Target: bacterial 3-deoxy-manno-octulosonate cytidylyltransferase.

Target sequence: MKKVVAIIQARMGSTRLPGKVMKNLCGKTVLAHDIERVRQSKYIDEIVIATTKFKEDDIILREALENGAKVYRGSEDDVLRRYYEAAKENKADVIVRITSDCPLIDPFIVDEVIKVYLNSNYDLVTNAGIYPENRTYPRGLDVEVFSFDILKKAFQEAKEMYQREHVTPFIYENSKNIYYYKNDIDYSKYRWTLDTEEDYKLIEIIYKSFIKESIIFILMIF

Starting minibinder sequence: SRKRRFRMFMEAVLYAQDAIDDERITAAVKEFMDAMGSGKYTDEELEELLQKAEATYLAIKAERQ

In silico complex, binder last:
């Protein structure tokens, strides 16, 4: 039985919106929402928050533990190393990569991407990717699923800083075996990530109308 | 229908996204979203609220030309 581990990178350092992962959104932190939404997955065995060893990120450790996630603390700049080490420590066979700036992450879409990966032999399955022409979902629904072995290869072989900072580019650039889970209508012009105050305003409007003090972005509304 | 409501939702989000700095559009979109989330409105009633948001959006765009 393969162990499926969601790894969510999070740190307080943000140029455009400092501390965004701890920002209050309708009564809970953005990070708490991320964890609660991802926990709804039927295929994820464990959620790990991958943060840094910097003192400013102690608050992320506390918040993650309070919301029932595990934590790994590692390199600030070498995010690929942080992912590899987090996956290794938690004995992951399959990694589900999600970033903490996605408070509208959709657990139904997450599970669809995981199912395609588990029922195939692709190196990586995603609804996003690094090439704009392959995107059909709003930014902020991004999910990448790949094996520990592929992550390890990337960790050992990626030499470019952008490959280390963004975790997965080495995989895309060195594999012809990637599956893109696409929506029939191209919604990639929509921006549901949290990076600016403007992003927060939009997300708050959506959250206040559909997401109450408990839980869950309601797939059934759509 | 579910597809119709999803299209309406995405249109409203686009209006808010494109003019998020104007409180008129955020108010109109919030009214639409609250109505949709309540479950109390027909598709036709939701279309009317969406048309109000669209009219507000187009007015803002015209002012900015």
């Amino acid at each position: 039985m393969k162990k499926v581990v969601a790894i969510i990178q999070a740190r307080m350092g943000s140029t455009r919106l400092p501390g965004k992962v701890m920002k209050n959104l309708c009564g809970k932190t953005v990070l708490a929402h991320d964890i609660e939404r991802v926990r709804q997955s039927k295929y994820i065995d464990e959620i790990v928050i991958a943060t840094t060893k910097f003192k400013e990120d102690d608050i992320i450790l506390r918040e993650a533990l309070e919301n029932g996630a595990k934590v790994y603390r590692g390199s600030e700049d070498d995010v690929l190393r942080r992912y590899y080490e987090a996956a290794k420590e938690n004995k992951a066979d399959v990694i589900v990569r999600i970033t903490s700036d996605c408070p509208l992450i959709d657990p139904f879409i997450v599970d669809e991407v995981i199912k395609v990966y588990l029922n195939s032999n692709y190196d990586l399955v995603t609804n996003a990717g690094i090439y704009p022409e392959n995107r059909t979902y709003p930014r902020g629904l991004d999910v990448e699923v790949f094996s520990f072995d592929i992550l390890k290869k990337a960790f050992q072989e990626a030499k470019e800083m952008y490959q280390r900072e963004h975790v997965t580019p080495f995989i895309y650039e060195n594999s012809k075996n990637i599956y893109y889970y696409k929506n029939d209508i191209d919604y990639s012009k929509y921006r549901w990530t949290l990076d600016t105050e403007e992003d927060y305003k939009l997300i708050e409007i959506i959250y206040k109308s559909f997401i109450k003090e408990s839980i869950i972005f309601i797939l059934m509304i759509f | 229908s579910r597809k119709r409501r999803f299209r309406m939702f995405m249109e409203a989000v686009l209006y808010a996204q494109d003019a998020i700095d104007d409180e008129r559009i955020t108010a109109a979109v919030k009214e639409f979203m609250d109505a949709m989330g309540s479950g109390k409105y027909t598709d036709e009633e939701l279309e009317e609220l969406l048309q109000k948001a669209e009219a507000t959006y187009l007015a803002i765009k015209a002012e900015r030309q």

All structures and binding effects are computed rather than measured, and may be mistaken.

## Round 1: M10I

With M10I engineered into the starting binder, which serves as the initial template, the target is predicted to find it a looser partner. In binder helix 1, M10 lies against target Y187, Y190 and W192, and its backbone hydrogen-bonds to Y190. Isoleucine keeps these neighbours but loses the bond, suggesting that a β-branched side chain fits less well than flexible methionine.

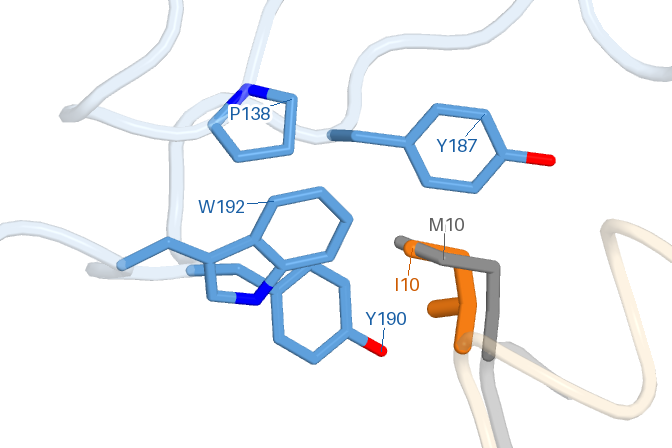
M10I beside target P138, Y187, Y190 and W192, with the old side chain gray, the new one orange and target residues blue. Here and below, any dashes link polar atoms that lie close in one sampled model; some don't hold up in repeat predictions, and the text doesn't count them.

## Round 2: V13L/D34N

With V13L/D34N included, the binder is expected to underperform the template. Position 13 in helix 1 exchanges target Y190 and L202 for W192 and I206. In helix 2, the hydrogen bond from D34 to target S209 gives way to a glancing contact. This round does not separate the two effects.

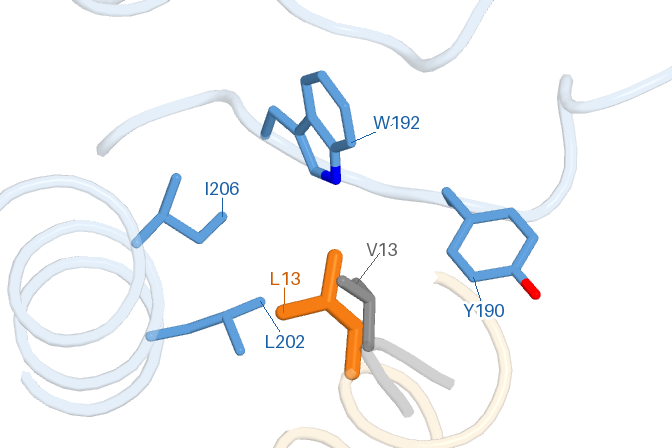
V13L with target Y190, W192, L202 and I206.

## Round 3: M33Y

If M33Y is applied, predicted binding goes down. Methionine in binder helix 2 rests against target F210, whereas tyrosine also reaches I205, I206 and S209. The wider contact does not explain the loss, although a rigid, polar-tipped ring may be harder to accommodate here.

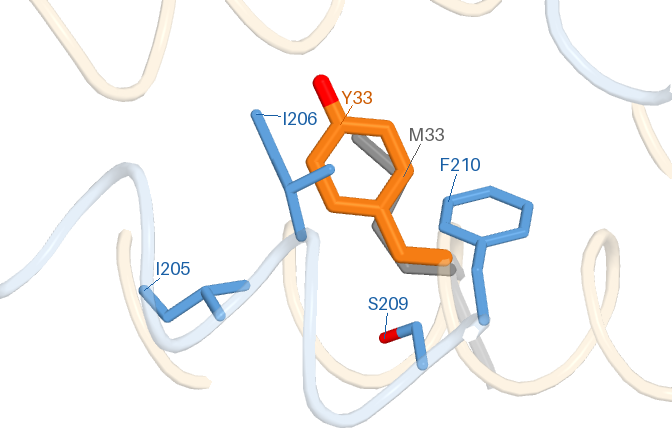
M33Y with target I205, I206, S209 and F210.

## Round 4: F9S

In the F9S variant, modelled recognition of the target is poorer. F9 in binder helix 1 sits among target W192, I206, F210 and F222, while serine only grazes target D106. The binder shifts, and its D34 loses the hydrogen bond to target S209. A small polar side chain probably leaves this hydrophobic patch unfilled.

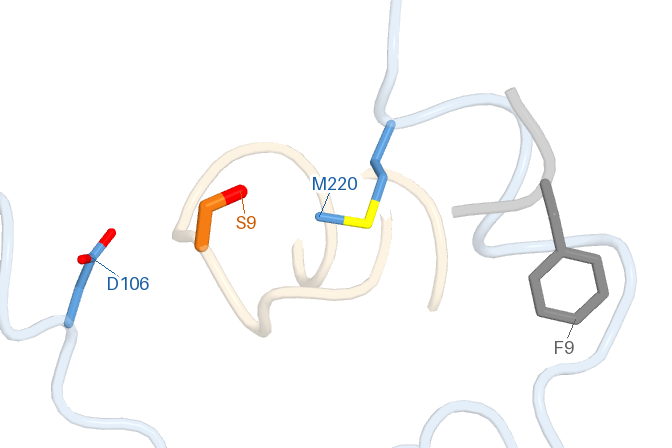
F9S with target D106 and M220, the old binder superimposed on the new pose.

## Round 5: D34Y

The D34Y replacement is computed to destabilize binding. Tyrosine lies along target K208 and S209 but gives up aspartate's hydrogen bond to S209. The ring apparently does not compensate for removing a carboxylate from this polar spot.

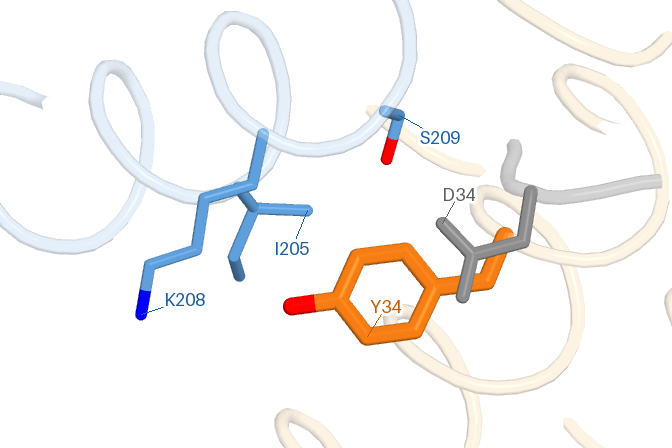
D34Y with target I205, K208 and S209.

## Round 6: M10F

A binder carrying M10F is predicted to be a looser partner for the target. Phenylalanine retains target Y187 and W192 and reaches P138, but loses both the packing and the backbone hydrogen bond with Y190. M10I also loses that bond, so methionine may be what seats the helix against target Y190.

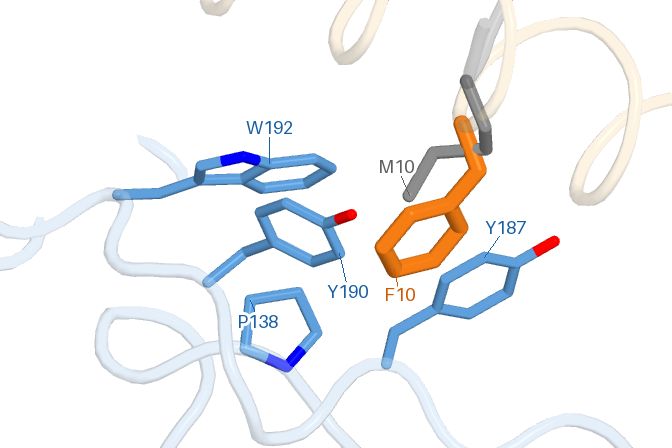
M10F with target P138, Y187, Y190 and W192.

## Round 7: M36G

With M36G included, the binder is expected to track the template closely. Glycine in helix 2 gives up methionine's contact with target F210, and binder F6 and V13 lose target F222 and L202, respectively. These contacts appear dispensable in this setting. The starting design remains the template.

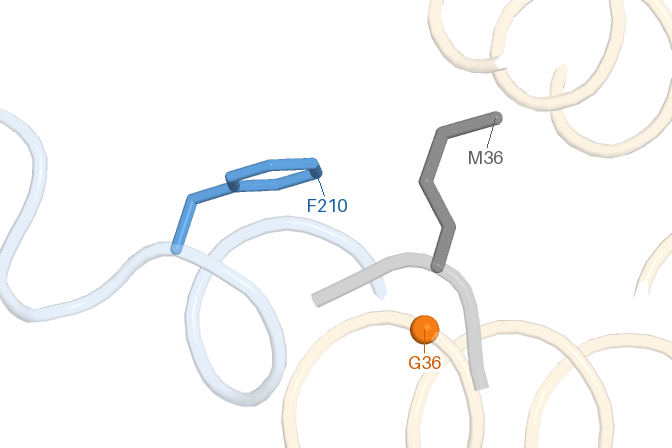
M36G with target F210.

## Round 8: F9L

If F9L is applied, computed binding falls. Leucine keeps target F210 and meets L219, but no longer reaches W192, I206 or F222. Binder M10 also loses its backbone hydrogen bond to target Y190. Hydrophobicity alone seems insufficient at position 9, where reach and shape probably matter too.

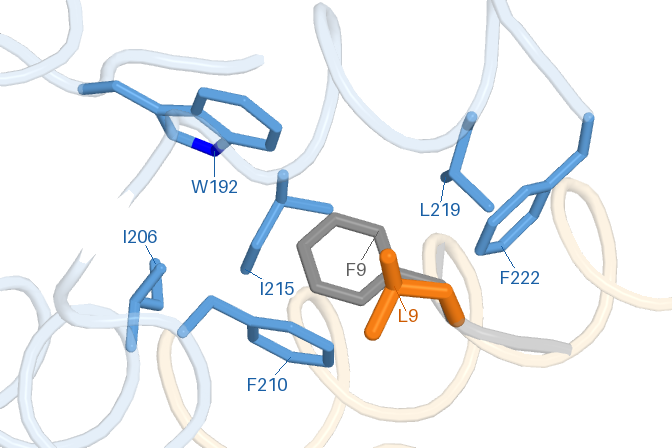
F9L with target W192, I206, F210, I215, L219 and F222.

## Round 9: T26V

In the T26V variant, predicted recognition of the target is far better. Threonine in binder helix 2 rests on target I205, while valine makes only light contact with K201 and I205. Binder K30 also comes near the like-charged target K208, so the contacts do not readily explain the gain. Exchanging a hydroxyl for a methyl group may suit the nonpolar surface of I205 by lowering the cost of shedding water. The T26V variant becomes the template.

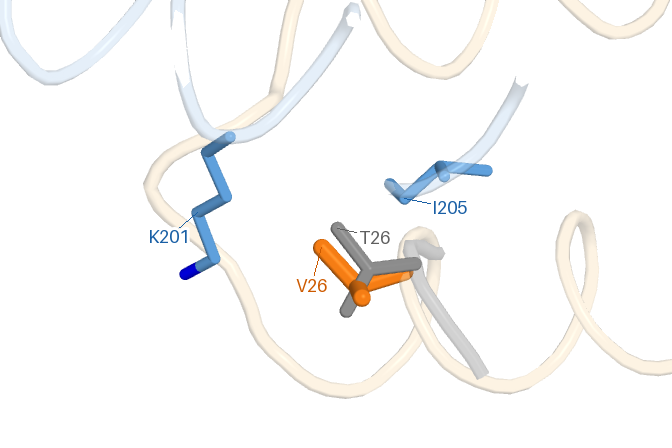
T26V with target K201 and I205.

## Round 10: F6I/A16M

The computed verdict on F6I/A16M, both in helix 1, is that it destabilizes binding relative to the new template. Position 6 keeps target Y187 but trades F222 for L219. Methionine at 16 lies against target L202 and I205, where alanine only brushes L202. Binder L14 and Q17 lose their respective packing and hydrogen bond with target K189, and binder V13 loses target I206. The pair may disturb the seating of helix 1, but neither replacement can be singled out.

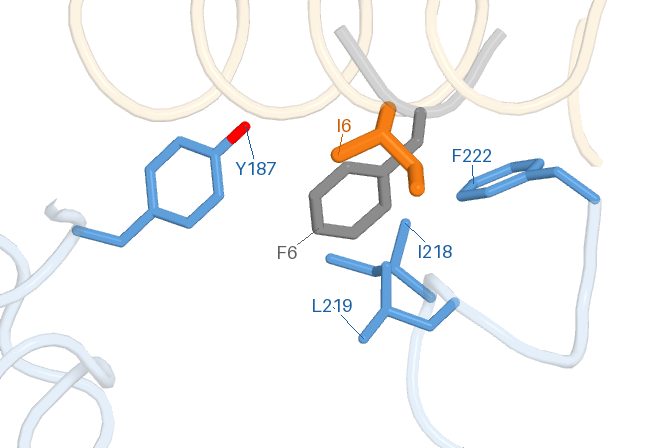
F6I with target Y187, I218, L219 and F222.

## Round 11: V13I/I20V

If V13I/I20V is engineered into the template, the target is predicted to find it a far looser partner. Isoleucine at 13 adds target W192 to the existing Y190, L202 and I206, while binder F9 loses I206. In the binder's loop, valine at 20 keeps target E198 and K201 but loses L202. Crowding at 13, shorter reach at 20, or both could be responsible.

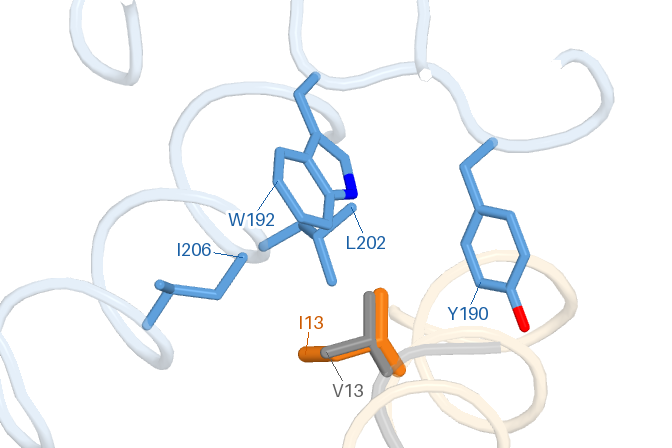
V13I with target Y190, W192, L202 and I206.

## Round 12: V26F/G37L

With V26F/G37L included, the binder is expected to underperform the template by a wide margin. In the template's helix 2, V26 lightly contacts target K201 and I205, and G37 skims target S209, F210 and E213. The variant cannot be placed reliably on the target, so its contacts are unknown. Added bulk at either position may prevent the helix from approaching closely.

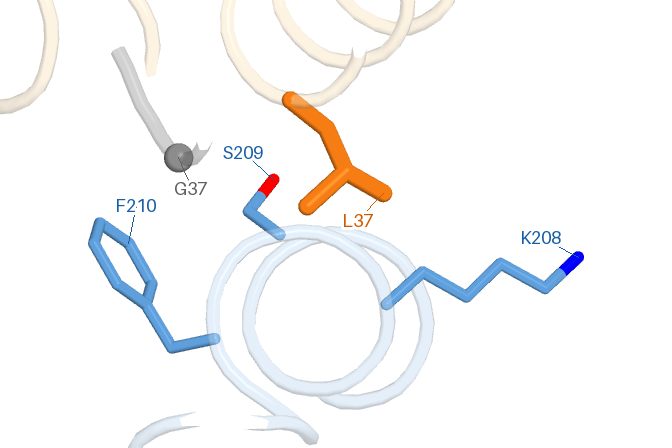
G37L with target K208, S209 and F210.

## Round 13: F9M/D34F

If F9M/D34F is applied, predicted binding stays about flat. Methionine at 9 retains target F210 but loses W192, I206 and F222. Phenylalanine at 34 only grazes target S209, as aspartate does in this template. The contacts do not explain why the loss at 9 is tolerated, though binder K30 moving away from target K208 may offset it. The pair is not carried forward.

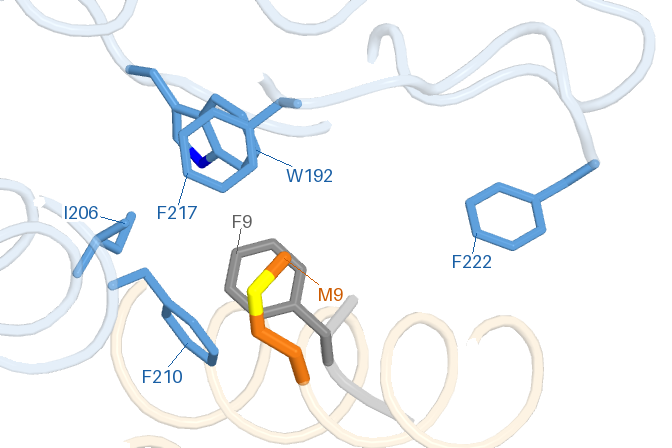
F9M with target W192, I206, F210, F217 and F222.

## Round 14: D34N

In the D34N variant, modelled recognition is poorer. Asparagine hydrogen-bonds to target S209 in place of aspartate's marginal contact, and binder K30 no longer approaches target K208. Both changes look favorable and leave the result unexplained. Aspartate's charge may help near these lysines, but the tolerance of F9M/D34F suggests that it is not always required.

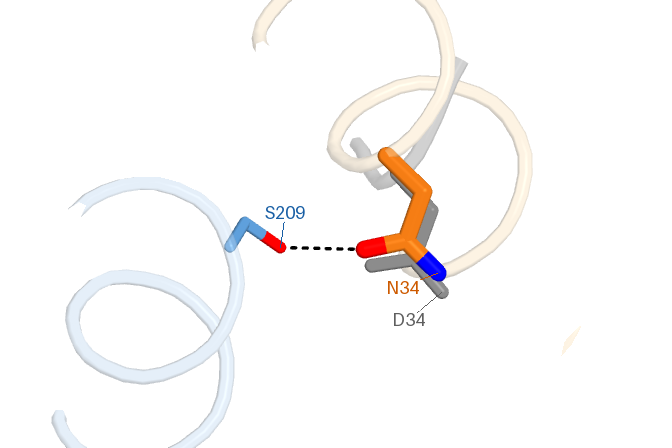
D34N with target S209.

## Round 15: F6K/M33L

The F6K/M33L pair is computed to stabilize binding. Lysine at 6 keeps phenylalanine's contacts with target Y187 and F222, plausibly through its long aliphatic stem. Leucine at 33 retains target F210 and exchanges S209 for I206, which may be a better hydrophobic match. The like-charge approach of binder K30 to target K208 also disappears. Neither replacement is tested alone, so the gain belongs to the pair, and both enter the template.

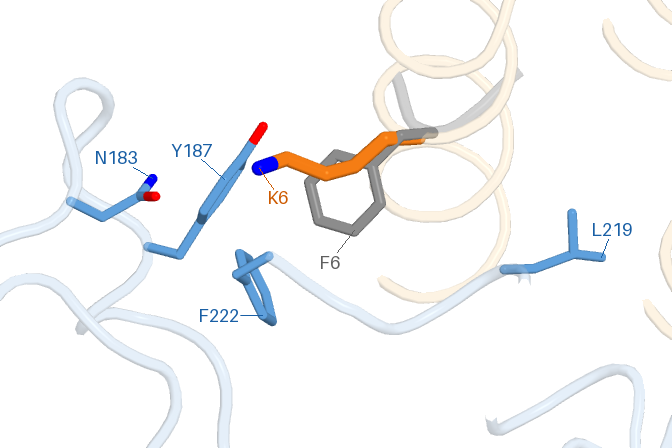
F6K with target N183, Y187, L219 and F222.

## The resulting design and the target's preferences

The best design overall carries F6K/T26V/M33L and is predicted to bind far better than the starting binder, with a confidently modelled interface.

Final sequence: SRKRRKRMFMEAVLYAQDAIDDERIVAAVKEFLDAMGSGKYTDEELEELLQKAEATYLAIKAERQ

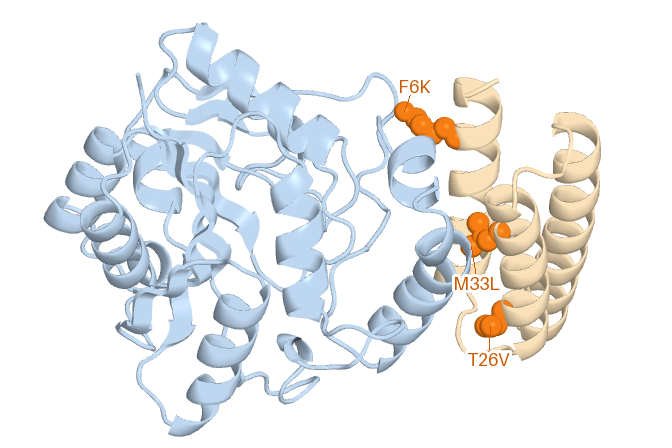
The whole final complex, with the target pale blue, the binder pale orange and the side chains changed by F6K/T26V/M33L as orange spheres.

The predictions favor a binder whose first helix covers the target's aromatic and aliphatic surface with closely fitted hydrophobic side chains. Binder F9 meets target W192, I206 and F210, binder M10 meets Y187, Y190 and W192, and binder V13 spans Y190, W192, L202 and I206. Methionine is preferred to isoleucine or phenylalanine at 10. Phenylalanine is preferred to serine or leucine at 9, although methionine is tolerated alongside D34F. Position 6 need not be aromatic, at least with leucine at 33.

On helix 2, the predictions favor modest aliphatic side chains: valine at 26 against target K201 and I205, the clearest single gain, and leucine at 33, together with K6, against target I206 and F210. Polar contacts flank this core. Binder Q17 hydrogen-bonds to the backbone of target K189 and R191, and binder E23 forms a salt bridge with target K201, though neither position is varied. Aspartate at 34, beside target S209, fares better than asparagine or tyrosine.

The predictions also disfavor tyrosine at 33 and the pairs that enlarge position 13, position 16, or positions 26 and 37. Keeping these last positions small, with I20 in reach of target L202, is the cautious choice, since touching more of this target does not by itself improve predicted binding.